Engineer: The surface this nanobody covers combines a stretch near the target's N terminus with a helical patch and neighbouring loops. The target is a 2Fe-2S ferredoxin-type domain-containing protein from Acidobacteriota.

Target sequence: MAAPTTLFRPFTRLVKITILGKEFEVPENNPLLRCFQYLAPEAISYGRFCWNGECQSCRISFDLGDESASRAAISCKLMVQDGMRINGLTSEIRYGLRTLDLPKADE

Starting nanobody: EVQLAESGGGLVEPGGSLRLSCAASGRISKINTMGWGRQAPGKQRELVATILSDDQLYYVDSVKGRFTISRDNAKNTVYLQMNSLKPEDTAVYYCNALVILSSGRAITSWGQGTQVTVSS

Predicted structure:
Amino acid sequence: MAAPTTLFRPFTRLVKITILGKEFEVPENNPLLRCFQYLAPEAISYGRFCWNGECQSCRISFDLGDESASRAAISCKLMVQDGMRINGLTSEIRYGLRTLDLPKADE
Amino acid sequence: EVQLAESGGGLVEPGGSLRLSCAASGRISKINTMGWGRQAPGKQRELVATILSDDQLYYVDSVKGRFTISRDNAKNTVYLQMNSLKPEDTAVYYCNALVILSSGRAITSWGQGTQVTVSS
Repeated sequence: MAAPTTLFRPFTRLVKITILGKEFEVPENNPLLRCFQYLAPEAISYGRFCWNGECQSCRISFDLGDESASRAAISCKLMVQDGMRINGLTSEIRYGLRTLDLPKADE
Repeated sequence: EVQLAESGGGLVEPGGSLRLSCAASGRISKINTMGWGRQAPGKQRELVATILSDDQLYYVDSVKGRFTISRDNAKNTVYLQMNSLKPEDTAVYYCNALVILSSGRAITSWGQGTQVTVSS
């Protein structure tokens, strides 16, 4: 059996993000999808994500605070920043994070 | 609510070993990601070891090869085996976990800490 492979980039601190208004602590220096994996390892690890930017299953929308514009990004390529507020998720991401008791999004 | 209780800290000589334990209690359905952080006096807390629910492991370089994180899901307990301890490992060690309660709610929690002192 091969030795376990670490998938996280080096980190020593957690940063704060919000997902649909709920606050979480996630690893610094990692793509946001990896941070979702930190929060919900099994569902995200085994979800249908390409992890290389070729699919759109990990798309989110976010802002960086009060006066920042909302932006779309693919979370497998977006490096996390302290204070990120994630306000839109694909169905794939919402399902992967379903154990986190997130508020339901309206249409 | 959930509580994380660390134990196993103490005073040890350089080169010695300690095994830390962290038991989670409460109405717990699952514990997703667990880890250990440490904080030396005057310094920021740093995470040193993490174990995911699928057994993926992460260690910072300064402890690789010396520390081993493991868990016992039946006991809701995470362990940190610390070997070849050095004076620079002296810190208060904190357990961290993302816990899924029986209600379905997810909470992130930190323990109260256990002191580890490595000195001759």

Analyst: That surface mixes aromatic and aliphatic side chains with exposed backbone and polar groups. Nothing here is measured: structures and binding effects alike are computed. Numbering is sequential along each chain, not by an antibody scheme, and each mutant is built on and compared with the reference, the best design so far.

Engineer: What does S to R at position 53, in the binder's CDR2, do?

Analyst: It scores below the starting design, which remains the reference. Serine only grazes the target's P41 and E42. Arginine might seem a natural partner for that glutamate, but the mutant has no reliable binding pose, perhaps because the long side chain fits poorly.

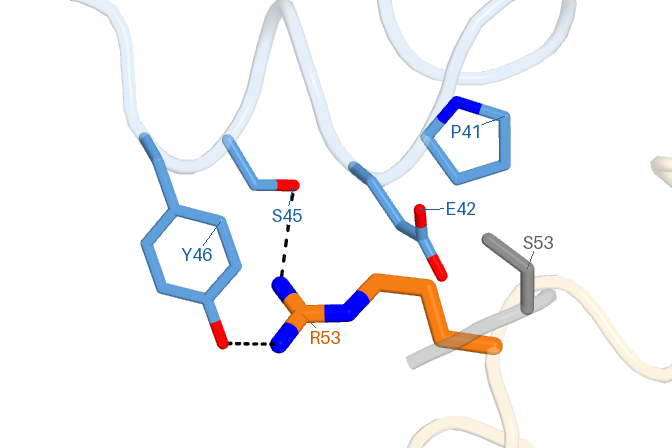
S to R at position 53 near target P41, E42 and S45, with the old side chain gray, the new one orange and target residues blue. These views use one predicted model apiece and draw its polar contacts as dashes; the text follows the consensus of the predictions, so the two can differ.

Engineer: And V to A at position 99, in CDR3?

Analyst: This mutant is predicted to bind better and becomes the reference. Neither side chain makes lasting contact with the target, so the contacts don't explain the gain.

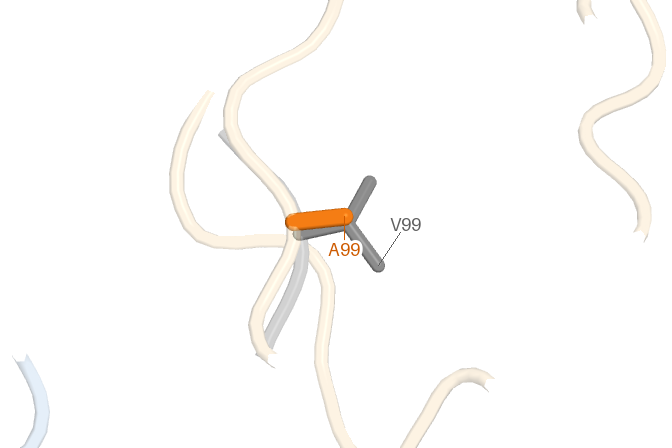
V to A at position 99, with no target residue close enough to be drawn.

Engineer: How about D to N at position 54, in CDR2?

Analyst: It scores above the reference and is carried forward. Both residues lie against target P41 and E42 and hydrogen-bond to S45. Asparagine keeps the shape without the negative charge, which probably eases repulsion from E42. The binder's framework L47 also gains contacts with target T12 and R13.

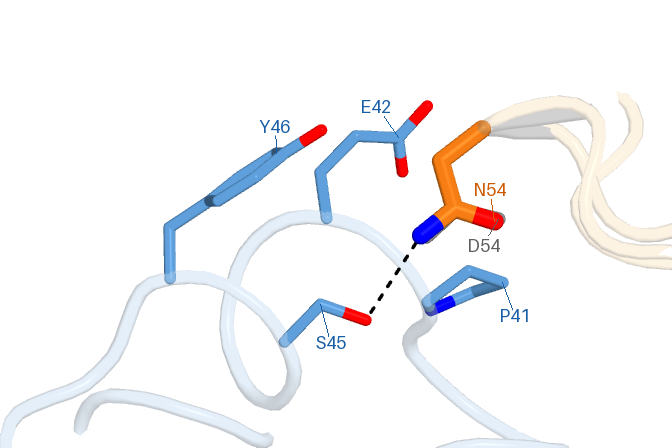
D to N at position 54, beside target P41, E42 and S45.

Engineer: What happens with L to F at position 98, in CDR3?

Analyst: The mutant is predicted to bind far worse, so leucine stays. It rests against target L39, whereas the phenylalanine version cannot be placed with confidence. The ring may lack room among its present neighbours.

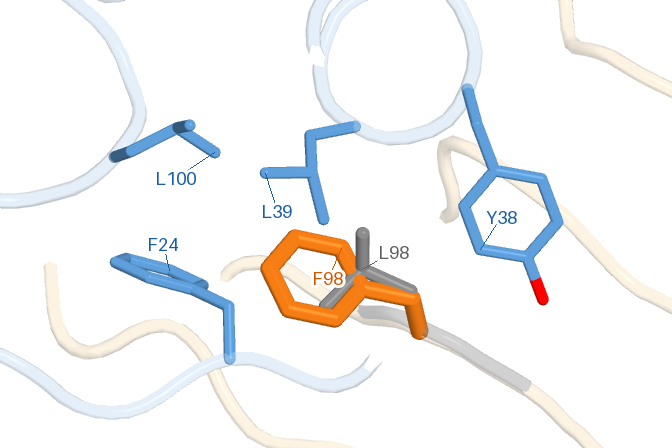
L to F at position 98, laid onto the reference pose near target F24, Y38, L39 and L100.

Engineer: And Y to K at position 58, in CDR2?

Analyst: That falls far below the reference. Tyrosine lies against target F8, P10 and F11 and hydrogen-bonds to the F11 backbone. With lysine, no dependable pose emerges. A flexible, charged chain is probably a poor substitute for a ring on this hydrophobic stretch.

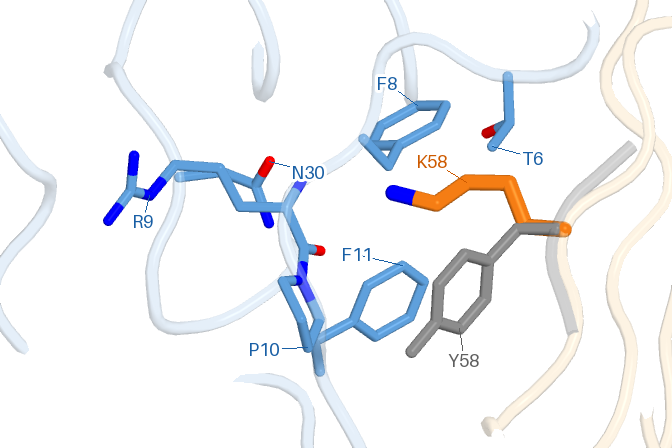
Y to K at position 58, laid onto the reference pose near target F8, P10 and F11.

Engineer: What about Q to M at position 56, also in CDR2?

Analyst: Methionine is predicted to bind better, making this the new reference. Glutamine hydrogen-bonds to target Q37, while methionine nestles against L7, F8 and Q37. The extra nonpolar contact seems to outweigh both that bond and a lost contact between binder N54 and target E42.

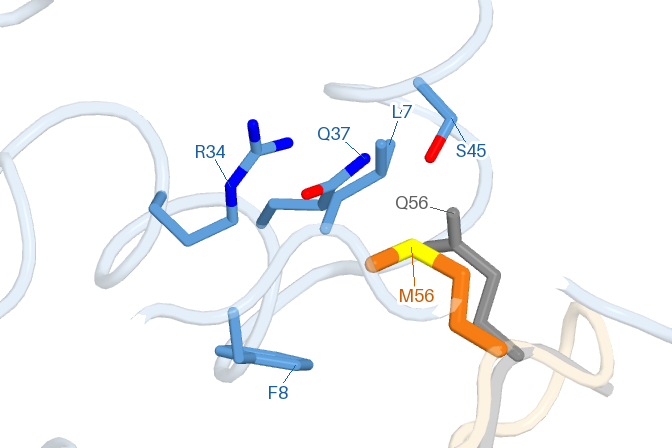
Q to M at position 56, among target L7, F8, R34 and Q37.

Engineer: How does L to I at position 52, in the same loop, fare?

Analyst: It scores far below the reference. Both isomers touch target F8, Y38 and P41, but the neighbours suffer: binder S53 loses a hydrogen bond to E42, and binder N54 loses its hold on P41 and S45. Isoleucine branches closer to the backbone, which may shift the loop.

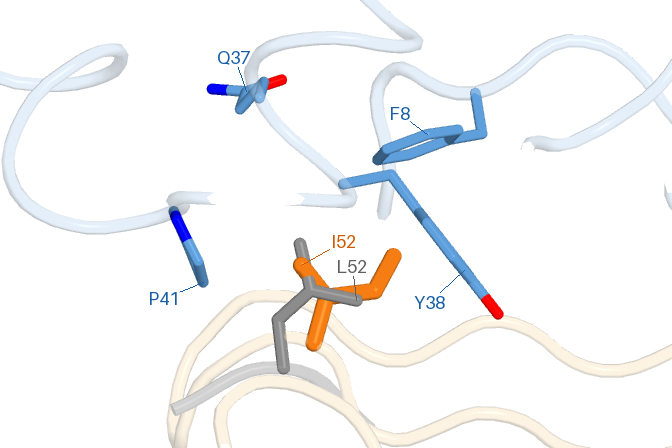
L to I at position 52, beside target F8, Y38 and P41.

Engineer: And N to K at position 54?

Analyst: Predicted binding is worse, so asparagine stays. Lysine gives up the contacts with target P41 and S45 and finds no lasting partner. The binder's S53 also loses its bond to E42, and its M56 leaves F8. New contacts, from binder Q44 to target R13 and binder I100 to target L100, apparently don't compensate.

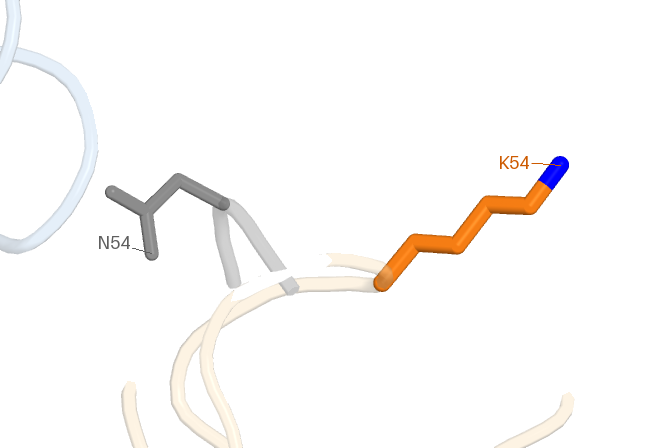
N to K at position 54, with the old binder laid onto the new pose and no target residue close enough to be drawn.

Engineer: What comes of G to H at position 104, in CDR3?

Analyst: This one lands far below the reference. Glycine just brushes target T99 and D101, and histidine leaves the pose uncertain. The ring may crowd the target, or the loop may need glycine's flexibility.

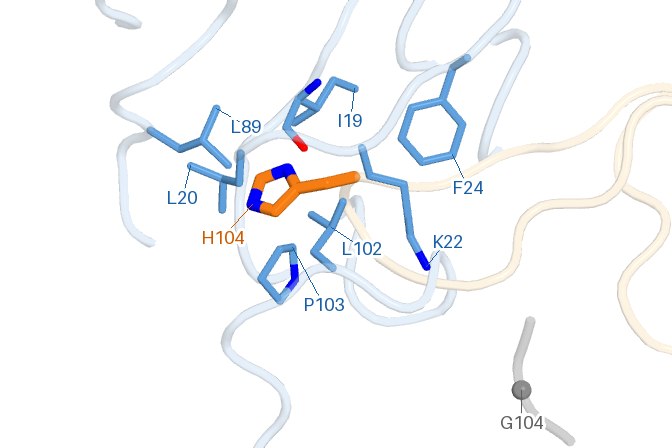
G to H at position 104, laid onto the reference pose near target L20, K22, F24 and L102.

Engineer: What about T to A at position 33, in CDR1, together with L to F at position 98?

Analyst: The pair is predicted to bind better, and both mutations enter the reference. Alanine still touches target Y38, though threonine's hydrogen bond to that backbone is gone. Phenylalanine reaches target F24 and L100 as well as L39. Elsewhere, binder N54 regains E42 and binder T108 meets E25, while binder A106 leaves L100.

Phenylalanine scores far lower with threonine at 33, so the smaller alanine may let the ring settle in. No mutant shows what alanine does alone.

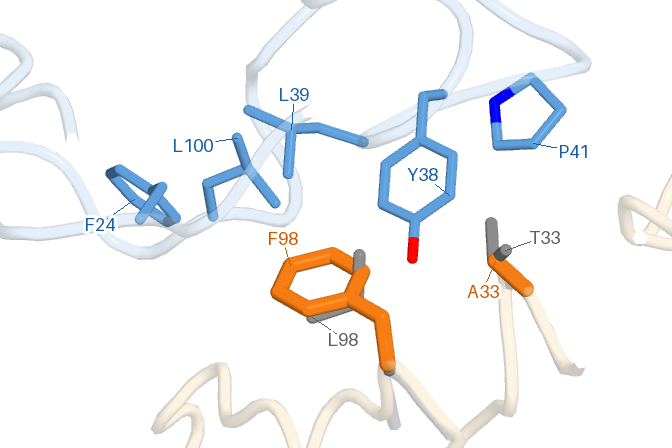
T to A at position 33 and L to F at position 98, with target F24, Y38, L39 and L100.

Engineer: And A to L at position 33 with G to S at position 104?

Analyst: Together they score below the reference. Leucine keeps the contact with target Y38, and serine, like glycine, only skims T99 and D101. Binder T108 loses target E25. Neither mutation can be blamed separately.

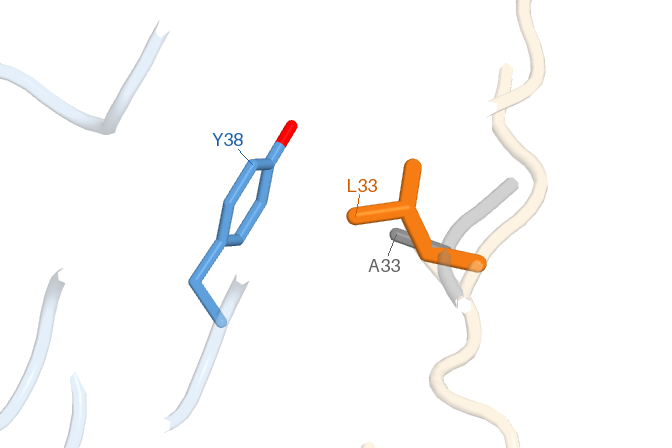
A to L at position 33, next to target Y38.

Engineer: How about N to I at position 96, in CDR3, with G to S at position 104?

Analyst: This combination is predicted to bind far worse. Asparagine makes only glancing contact with target L14 and Y38, as glycine does with T99 and D101, yet the mutant has no trustworthy pose. Those light contacts explain little, and either mutation could be responsible.

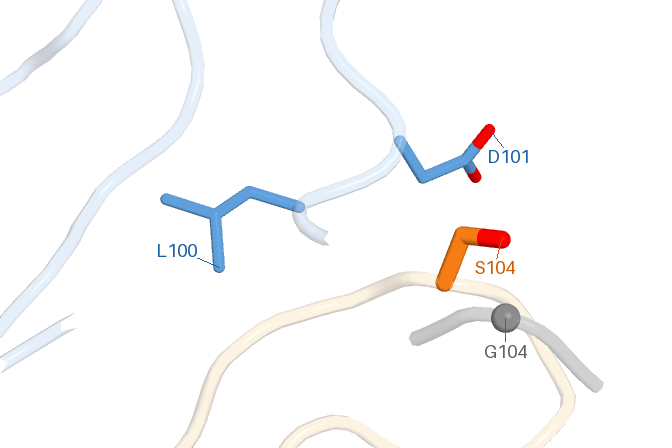
G to S at position 104, laid onto the reference pose near target L100 and D101.

Engineer: What does N to F at position 32, in CDR1, give?

Analyst: A mutant that scores far below the reference. Asparagine hydrogen-bonds to the backbone of target L39 and leans on P41. Phenylalanine's bulkier side chain cannot make that bond, which may be why no convincing pose appears.

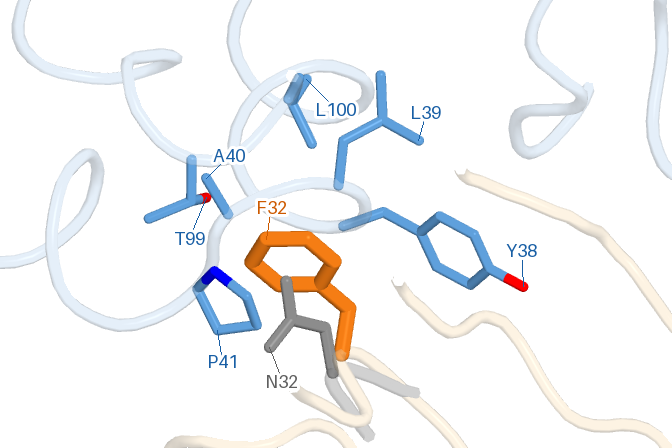
N to F at position 32, laid onto the reference pose near target Y38, L39 and P41.

Engineer: And A to F at position 33?

Analyst: It is predicted to bind worse, so alanine stays. The ring still touches target Y38 but gains no new partner, and binder T108 loses target E25, as it does in the mutant with leucine here. Bulk at 33 may nudge CDR3 out of place.

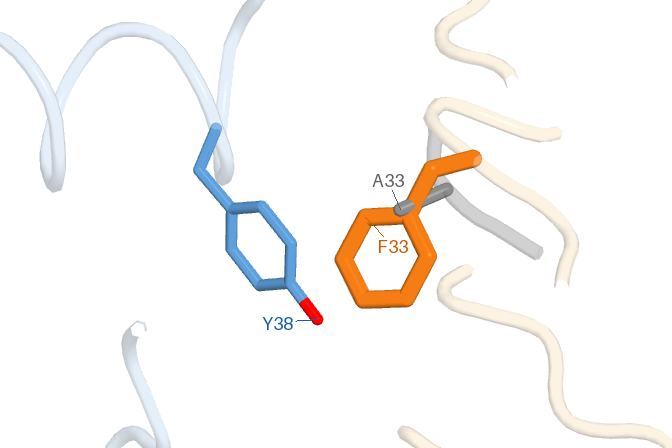
A to F at position 33, next to target Y38.

Engineer: What about L to M at position 52 with N to Y at position 54?

Analyst: The double mutant scores far below the reference. Methionine keeps leucine's contacts with target F8, Y38 and P41. Tyrosine touches E42 and Y46 but gives up P41 and the hydrogen bond to S45, and binder Y58 loses F8. CDR2 seems to fit less well, though the two effects can't be separated.

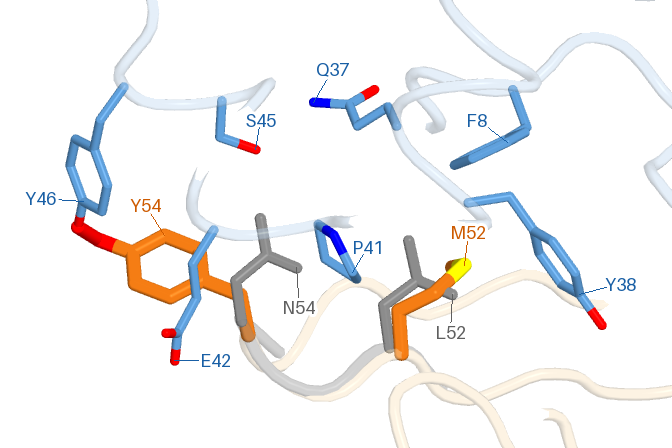
L to M at position 52 and N to Y at position 54, with target F8, P41, E42, S45 and Y46.

Engineer: And S to P at position 53 with Y to K at position 58?

Analyst: Predicted binding is far worse, and the pose is unresolved. The pair removes serine's hydrogen bond to target E42 and tyrosine's grip on F8, P10 and F11. Lysine at 58 is costly alone in an earlier reference, so proline's share is unknown.

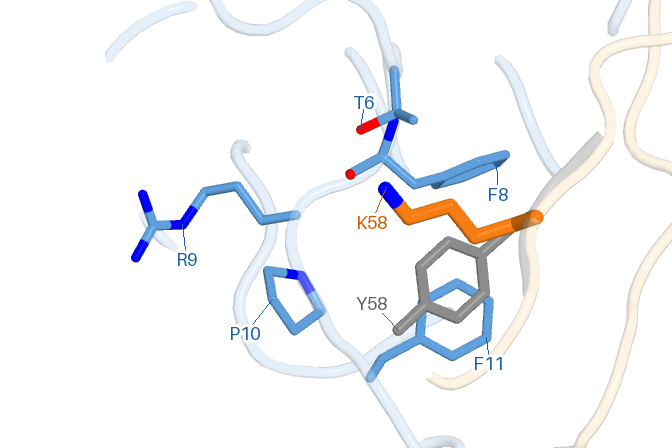
Y to K at position 58, laid onto the reference pose near target F8, P10 and F11.

Engineer: Which design comes out best overall?

Analyst: The one carrying T to A at 33, D to N at 54, Q to M at 56, L to F at 98 and V to A at 99. It scores far above the start, with a confidently predicted interface.

Its sequence: EVQLAESGGGLVEPGGSLRLSCAASGRISKINAMGWGRQAPGKQRELVATILSNDMLYYVDSVKGRFTISRDNAKNTVYLQMNSLKPEDTAVYYCNAFAILSSGRAITSWGQGTQVTVSS

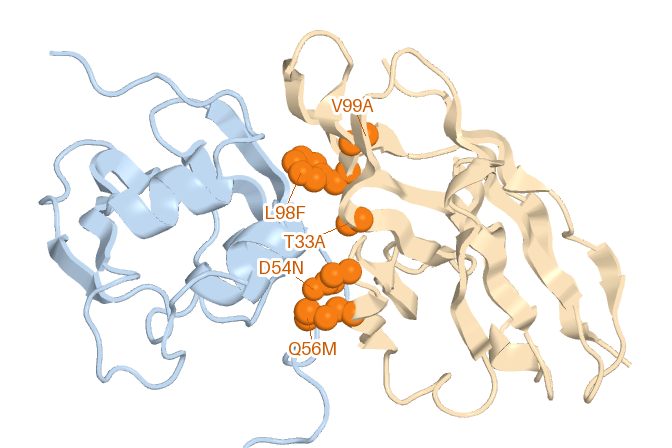
The whole final complex, with the target pale blue, the binder pale orange and side chains that differ from the start as orange spheres.

Engineer: So what does this target want from a binder?

Analyst: The predictions favor hydrophobic cover for its N-terminal stretch: binder Y58 on F8, P10 and F11, and M56 on L7 and F8. Framework L47 covers target F11 through L14, though no mutant tests it. Binder L52 suits target F8, Y38 and P41, and F98 suits F24, L39 and L100 when paired with the small A33.

Along the helical patch, they favor compact, neutral polar side chains: binder N32 bonding to the L39 backbone, S53 to E42 and N54 to S45. Binder K30, also untested, forms a salt bridge with E42. In CDR3, alanine is preferred to valine at 99, and keeping N96 and G104 is the cautious choice.

The predictions argue against bulk at binder positions 32, 33 and 104, long positive side chains at 53, 54 and 58, negative charge at 54, and isoleucine's early branching at 52.